An exposed β-strand poses two chemical problems for a binder: its backbone needs hydrogen-bond partners in the right register, and the nonpolar side chains around it need cover from water. The site in this case, on a MliC family protein from an unclassified Devosia, was mostly strand, with leucine and isoleucine interspersed among small polar residues. Every structure and binding outcome described here came from computation, not measurement.

Target sequence: MSPNRYHAVAVSLFLTLSTPGAHALSATITLNLGIEGTGTAEQRAVQYACDKGEPFEVTYVNAAPNYLALLPIDGKQLLMREVISASGAKYVADVWVWWTKGSDAQLYDLRDGPDAAPIDACYEVTDAP

Starting binder, a 91-residue minibinder: GTRTRSETRVDDDGYVFDIEVEEELINGEWRITKVNIIKRPAKNPSPDEPSISIGLEAKTPEERQAINEIFESEEKLRAFLRQIGDKLPLQ

Modelled complex:
């Protein structure tokens, strides 16, 4: 009996990193994901406009069982992982929660407490360039 | 010419950083021009766990200086690796 095989899929992202001397470097980030069988990885960039903050782009990576989002927060790109939620897709990393439901999404700061309102409400822009 | 070397570091959270460095001879000195870093968990990785590769390539003299700064001391290298861990968590 042969075990099922995983195949590696590379998803490339670009990120700016800082050196100790405060210089900026552009980095190519490759996510090496194991995908069972003939599955594929999908990467989708989505533009959002928000009620309070400036517009920004979120990159989603769907490569079952890995569901990730790359989100710009406080001038940094943050790699977030989807967690179980009752509805929509809920991504978490550090103190941040990015919770999407259809074309809408809300950003939460967990430091505000479990009952706090989202710090911003955002919606997908259909005219993204 | 060019030459390569490999290094490994383990952070306090148990992640392993496999570091591959490519150097070129420039003006009589070996200078780093390309770095590839693989961040992975230390214990029994499985095929369905992600690993993250970070590629740095110096396309300008300024970028080359910035990359070489990372490797000037263990303190600078550890600080750079900590930034990667903070920005690209594997959970």
């Amino acid at each position: 009996m042969s075990p099922n095989r995983y195949h590696a899929v590379a998803v490339s992202l670009f990120l700016t990193l800082s050196t100790p001397g405060a210089h900026a470097l552009s980095a190519t980030i490759t996510l090496n994901l194991g995908i069972e069988g003939t599955g594929t990885a999908e990467q989708r960039a989505v533009q959002y406009a928000c009620d309070k903050g400036e517009p920004f782009e979120v990159t989603y990576v769907n490569a079952a069982p890995n569901y990730l989002a790359l989100l710009p927060i406080d001038g940094k790109q943050l790699l977030m992982r989807e967690v179980i939620s009752a509805s929509g897709a809920k991504y978490v990393a550090d103190v941040w929660v990015w919770w999407t439901k259809g074309s809408d999404a809300q950003l939460y700061d967990l430091r505000d407490g479990p009952d706090a309102a989202p710090i911003d409400a955002c919606y997908e822009v259909t005219d993204a360039p | 010419g060019t030459r390569t070397r490999s290094e490994t570091r383990v952070d306090d959270d148990g992640y392993v950083f496999d570091i591959e460095v490519e150097e070129e001879l420039i003006n009589g000195e070996w200078r780093i021009t390309k770095v590839n870093i693989i961040k992975r968990p230390a214990k029994n990785p499985s095929p369905d766990e992600p690993s993250i590769s970070i590629g740095l390539e110096a396309k300008t003299p300024e970028e080359r200086q910035a990359i070489n700064e990372i490797f000037e001391s263990e303190e600078k290298l550890r600080a750079f690796l900590r930034q990667i861990g903070d920005k690209l968590p594997l959970q």

In the starting model, the binder's fourth strand paired with the target through backbone hydrogen bonds from S51, S53 and G55 to target N32, T30 and T28. Two binder helices lay against the target's stretch from L17 to L25, and the binder's tail reached target L15, I29 and L79. A script chose the edits, always applying them to the best design so far, called the working design.

## Round 1: Polar groups on the helices

E63Q, A66E and Q83H were modeled together and appeared to impair binding. Binder E63 had rested on target L25, A66 on H23 and L25, and Q83 on L17 and S18, with a hydrogen bond to the S18 backbone. The variant had no reliable pose. A new charge beside L25 or loss of the glutamine's bond could have been responsible.

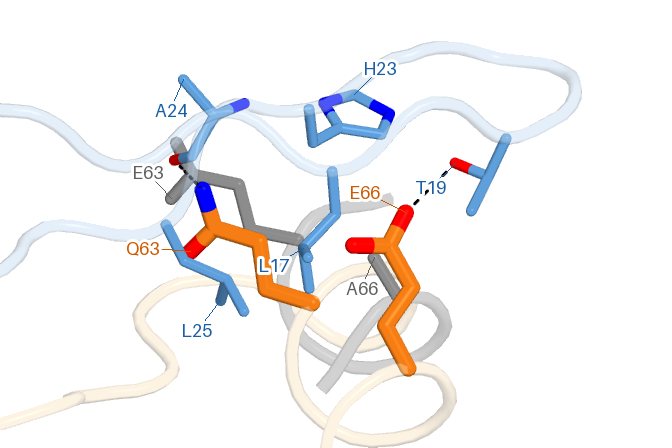
Binder edits A66E and E63Q near target H23 and L25, with old side chains gray, new ones orange and target residues blue. In every panel, a dashed line is a polar contact in that particular model; the text goes by what most predictions agree on, which may be fewer bonds.

## Round 2: The pairing strand

Following S51K, I52E, S53H and L90I, predicted binding was reduced. The serines had paired with target N32 and T30, I52 had covered L31, and L90 had only grazed R81. No dependable arrangement emerged, but placing a carboxylate against a leucine was a plausible cost.

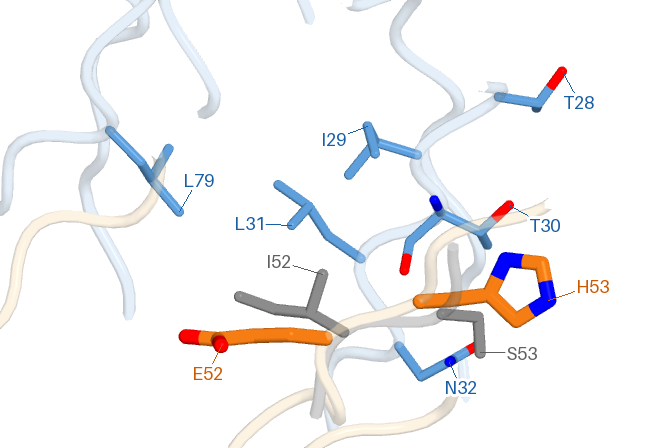
S53H and I52E near target T30, L31 and N32, with the variant laid onto the earlier pose.

## Round 3: Around target L25

Scoring P47I, E63L and I67G suggested poorer binding. Binder P47 had touched target Y6, while E63 and I67 had both met L25. The variant could not be placed with confidence. Glycine removed a nonpolar side chain and tends to loosen helices, which may have outweighed anything the new leucine offered.

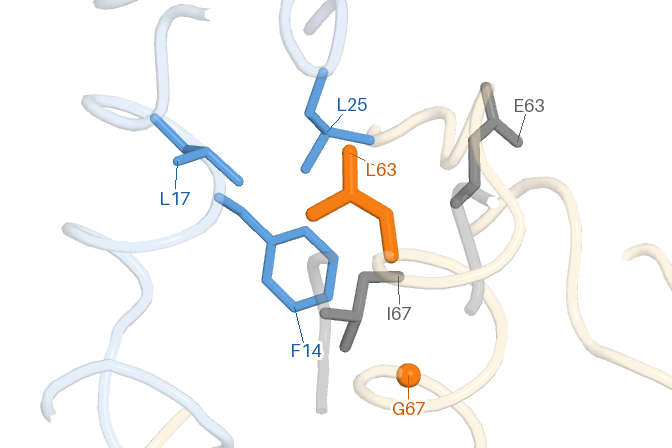
E63L and I67G near target L17 and L25.

## Round 4: Beside the target's proline

The E63V, E69Y and K76R variant lost predicted affinity. Binder E63 had lain on target L25 and binder K76 on P20, while E69 skimmed the surrounding turn. Without a trustworthy pose, the cause stayed unclear. The starting binder remained the working design.

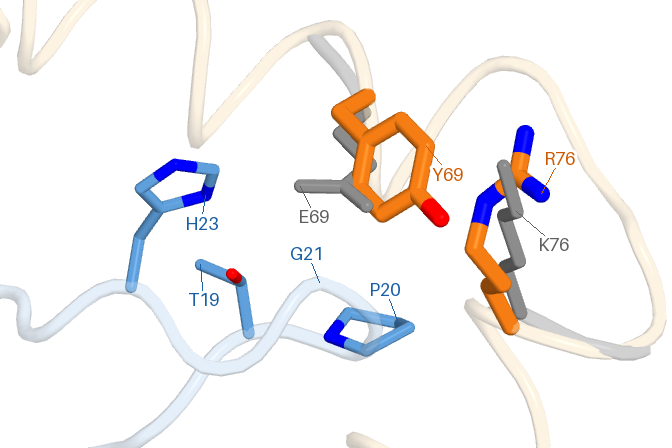
E69Y and K76R near target T19, P20 and H23, with the variant superposed on the earlier pose.

## Round 5: An aromatic ring on the strand

Incorporating P47K, I52F and D86E was predicted to boost affinity greatly. Binder I52 had contacted only target L31, whereas F52 spanned I29, L31 and L70. K47 merely brushed target G34, and E86 brushed target K76. Elsewhere, binder P50 met L79, I84 met L17, and S51 added a hydrogen bond to N32, although the contacts of D48 with Y6 and L88 with L79 disappeared.

A broad, flat ring can shield several aliphatic side chains at once, so F52 was the likeliest contributor, though it was not tested alone. All three edits entered the working design.

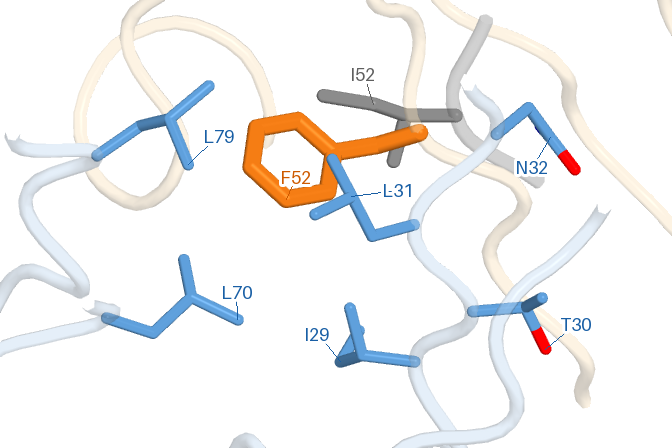
I52F among target I29, L31 and L70.

## Round 6: The tail

E49R, L88I, P89L and Q91N together marked a large predicted regression from the working design. Binder L89 added packing on target L78 and a backbone bond to Q77, and N91 bonded to the L79 backbone. However, I88 kept only L15 and I29, losing Q77, R49 made no steady contact, and F52 slipped off L70. The new tail bonds apparently did not compensate for the lost packing.

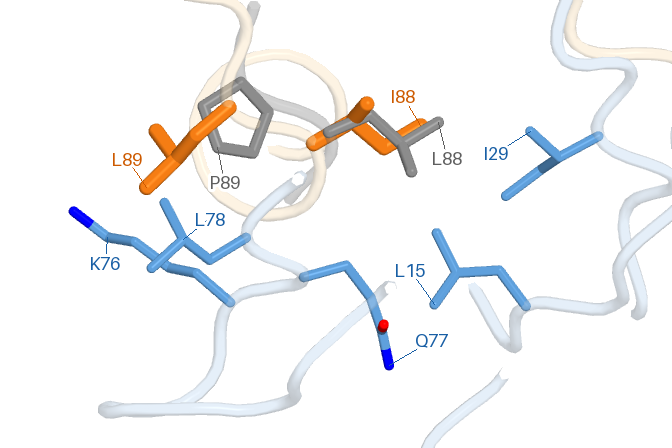
P89L and L88I near target L15, I29, K76, Q77 and L78.

## Round 7: Around target L17

When E49T, F80Y and Q83R were modeled, binding appeared much impaired. Binder E49 had been peripheral, but F80 and Q83 had both covered target L17, and Q83 had bonded to the S18 backbone. No credible pose resulted. A hydroxyl and a charged guanidinium may have been expensive to strip of water near that leucine.

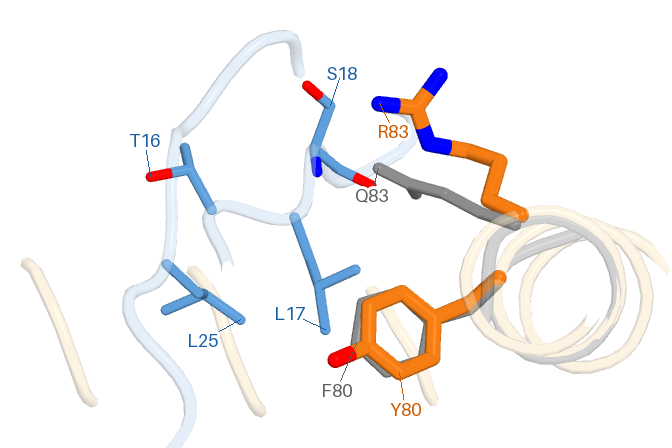
Q83R and F80Y near target L17 and S18, with the variant overlaid on the earlier pose.

## Round 8: Strand and second helix

Following S51K, F52A, L56I and K87A, computed binding fell sharply, and the pose was unresolved. Binder S51 had bonded to target N32, and L56 had touched L25 and A27. K87 had packed on L15 and bonded to the backbones of T16 and Q77. Alanine at 52 and 87 removed much of the packing surface, a likely but unisolated cause.

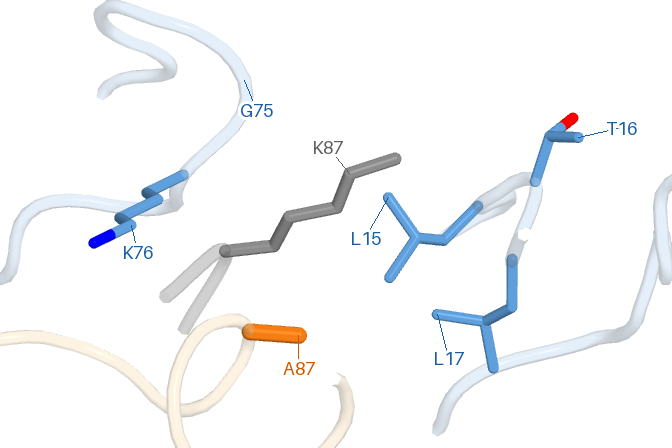
K87A near target L15, T16 and L17.

## Round 9: Aliphatic contacts

Scoring I54L, L56V, E63K and I84K suggested far poorer binding. Binder I54 had covered target I29, L56 had covered L25 and A27, and I84 had covered L17, while E63 hardly reached L25. The new contacts could not be established. Lysine in place of a packing isoleucine seemed the harshest change, although altered branching on the strand may also have mattered.

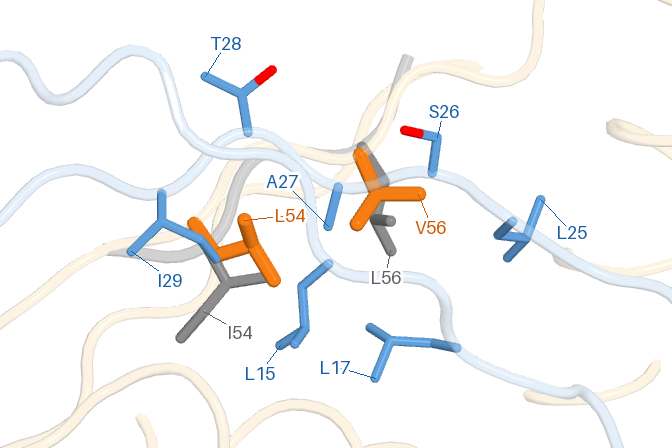
L56V and I54L near target L25, A27 and I29, with the variant placed on the earlier pose.

## Round 10: A methyl group at 52

The F52A, S53T and E69D variant lost much of its predicted affinity. Binder T53 preserved the serine's hydrogen bonds, and D69 settled on target P20. A52, however, only grazed T30, L31 and N32, leaving the ring's packing unreplaced. Binder K87 gained L17 but lost its Q77 bond, and P50 and I84 lost their contacts. The pattern suggested that strand pairing needed nonpolar support.

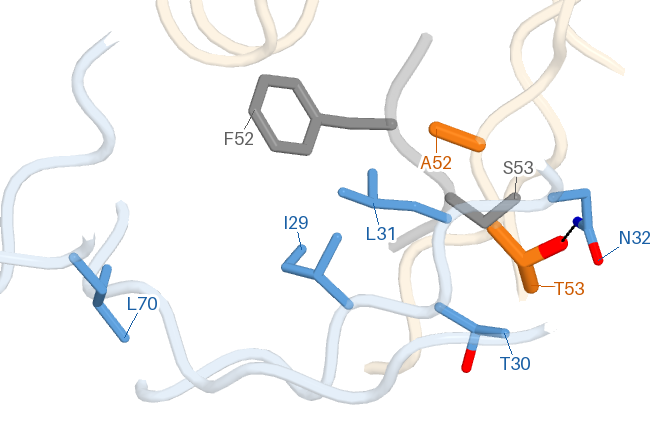
F52A and S53T along target I29 to N32, with L70 nearby.

## Round 11: Loop and second helix

Incorporating D48S, K76S and I84W was expected to reduce affinity substantially. Binder S48 made a backbone hydrogen bond to target N66, and I54 gained A27, but S76 scarcely reached P20 and W84 scarcely reached L17. Also lost were the F52 contact with L70 and the bonds from S53 to N32 and K87 to T16. The bulky indole may have shifted the fit.

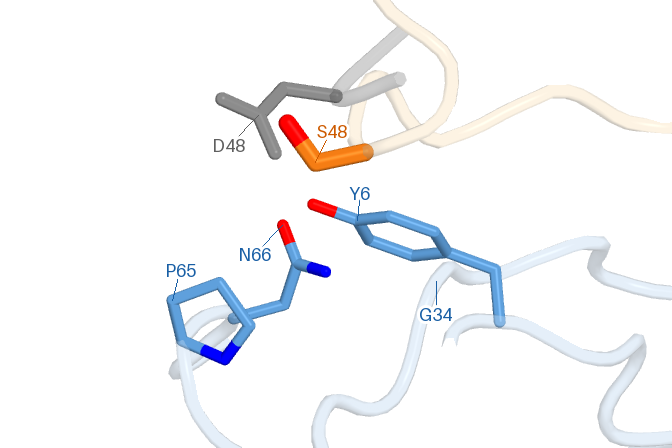
D48S near target G34, P65 and N66.

## Round 12: A flexible chain at 52

For D48G, F52M and E69W, the prediction was a steep decline from the working design. Binder D48 and E69 had made only glancing contacts, whereas F52 had bridged target I29, L31 and L70. The placement was uncertain, but flexible methionine may have been a poor substitute for a rigid ring.

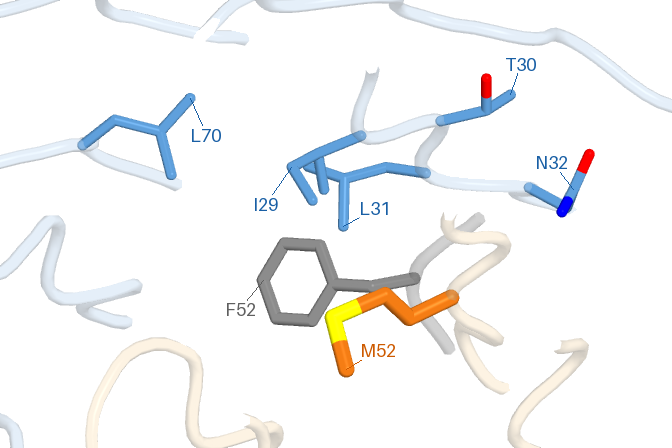
F52M near target I29, L31 and L70.

## Round 13: A charge at 88

Modeling K47R, E63R, Q65F and L88K indicated strongly impaired binding, with no settled pose. Of the binder residues replaced, only L88 had packed firmly, against target L15, I29 and Q77. An ammonium group in that largely nonpolar setting was the most evident liability.

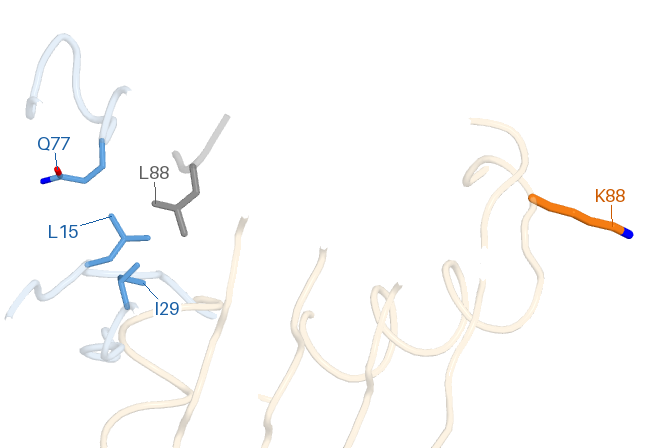
L88K near target L15, I29 and Q77, with the variant laid onto the earlier pose.

## Round 14: Both helices and the tail

Following I70K, K76N, F80Y and L88F, predicted binding was greatly reduced. The original binder residues had packed, respectively, on target T19, P20, L17 and the L15–I29–Q77 patch. With all of these altered and no convincing pose, the loss could not be traced to one edit.

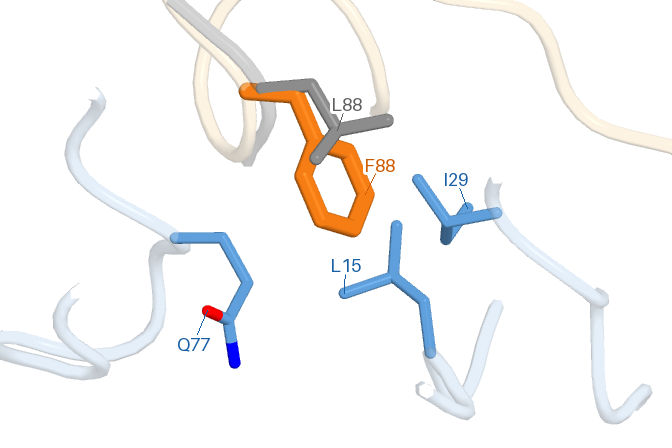
L88F near target L15, I29 and Q77, with the variant superposed on the earlier pose.

## Round 15: Loop and helix surfaces

Scoring K39M, D48G, A66Y and K76S suggested better binding. Binder D48 had only skimmed target G34, but G48 formed a backbone hydrogen bond with it. Y66 contacted the same T19, H23 and L25 as the alanine, presumably over a larger area. Binder E86 gained a backbone bond to target K76, while S76 drew back from P20 and M39 stayed off the interface.

Glycine's flexibility may have let the strand pairing extend. Yet D48G and K76S had each appeared in a losing combination, so neither guaranteed a gain. All four edits were carried into the working design.

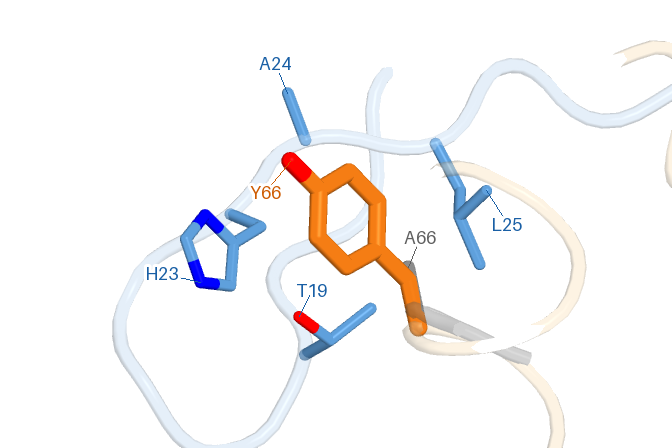
A66Y against target T19, H23 and L25.

## Round 16: Acids on the strand

The S51E, S53E and I54T variant lost predicted affinity heavily and had no secure pose. Both binder serines had hydrogen-bonded to target N32, and I54 had covered I29. Neighboring carboxylates may have repelled each other and disturbed those bonds, while threonine offered less nonpolar cover.

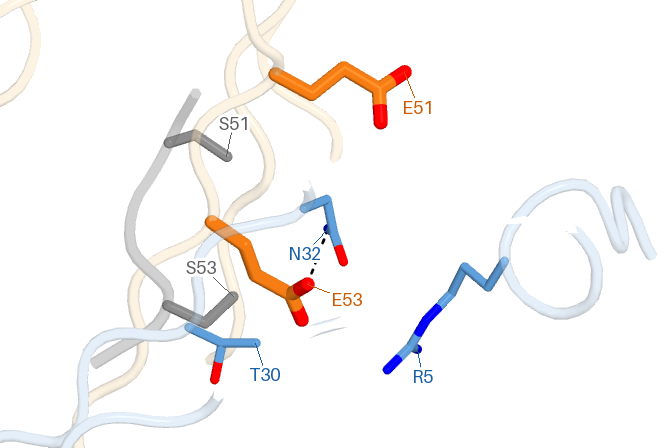
S53E and S51E near target R5, T30 and N32.

## Round 17: An indole at 52

Incorporating S46G, F52W, G55A and L90E was predicted to cut affinity severely. Binder W52 retained target I29 and L31 and added L13 and T30, but missed L70. A55 kept its backbone bond to T28, and G46 made no steady contact. E90 formed a salt bridge with target K76 and backbone bonds to Q77 and L79, while E86 and K87 lost their bonds to that region and L88 left L15. The tail seemed to have traded one arrangement for a less favorable one.

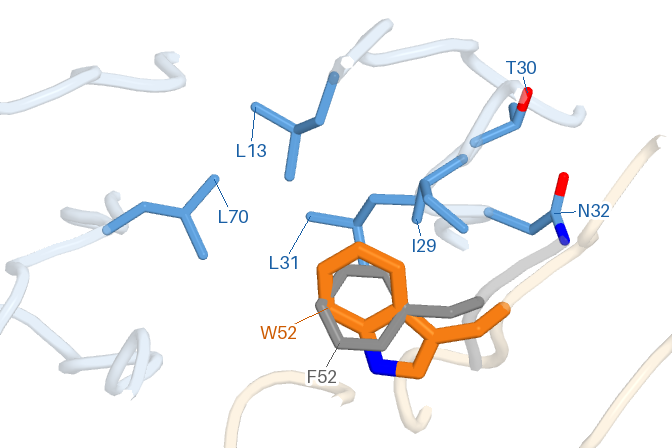
F52W near target L13, I29, L31 and L70.

## Round 18: Moving the ring

F52A, L56I and L88F gave a large computed setback against the working design. Binder A52 and I56 made only glancing contacts where F52 and L56 had packed. F88 held target I29 and Q77 but exchanged L15 for L13. Binder Y66 gained a bond to H23 while losing T19, P50 left L79, and S53 lost its N32 bond. A ring in the tail apparently could not replace one on the strand.

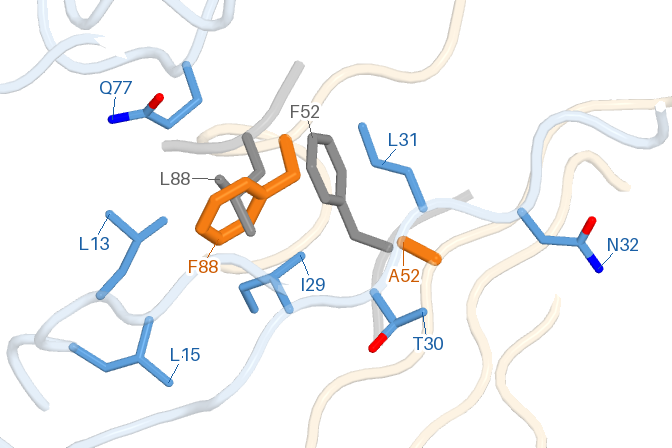
L88F and F52A near target L13, L15, I29, L31 and Q77.

## What the site asked for

The best design came from round 15 and carried K39M, P47K, D48G, I52F, A66Y, K76S and D86E. Its modeled interface was confident, and its predicted binding was far better than that of the starting binder.

Final sequence: GTRTRSETRVDDDGYVFDIEVEEELINGEWRITKVNIIMRPAKNPSKGEPSFSIGLEAKTPEERQYINEIFESEESLRAFLRQIGEKLPLQ

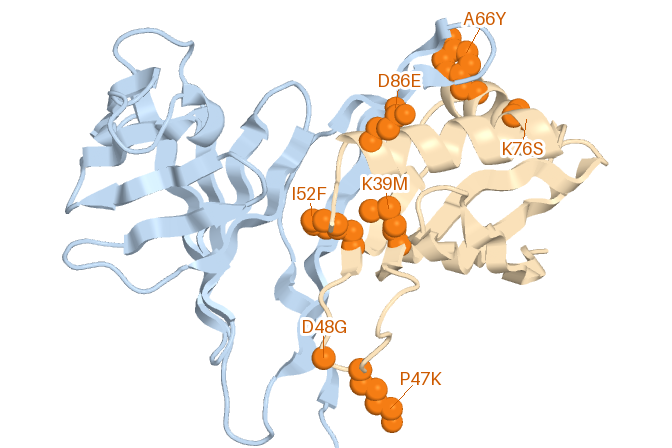
The final complex, with the target pale blue, the binder pale orange and side chains changed from the start shown as orange spheres.

The predictions favored a binder strand paired with target T28, T30, N32 and G34, using glycine at 48 and 55 and small hydroxyl side chains at 51 and 53. Phenylalanine at 52 covered target I29, L31 and L70. Every variant that replaced it fared far worse and, wherever a pose could be read, lacked the L70 contact.

Around the strand, the models favored nonpolar cover: binder I54 and L88 on target I29, L56 on A27, Y66 and I67 on L25, I70 on T19, and F80 and I84 on L17. Binder Q83 and K87 supplied hydrogen bonds to the target backbone.

Because edits always came in groups, these preferences remained inferences. The predictions argued against charges on the pairing strand or in place of nonpolar packing residues, against shrinking or enlarging the ring at 52, and against adding tail hydrogen bonds at the expense of established packing.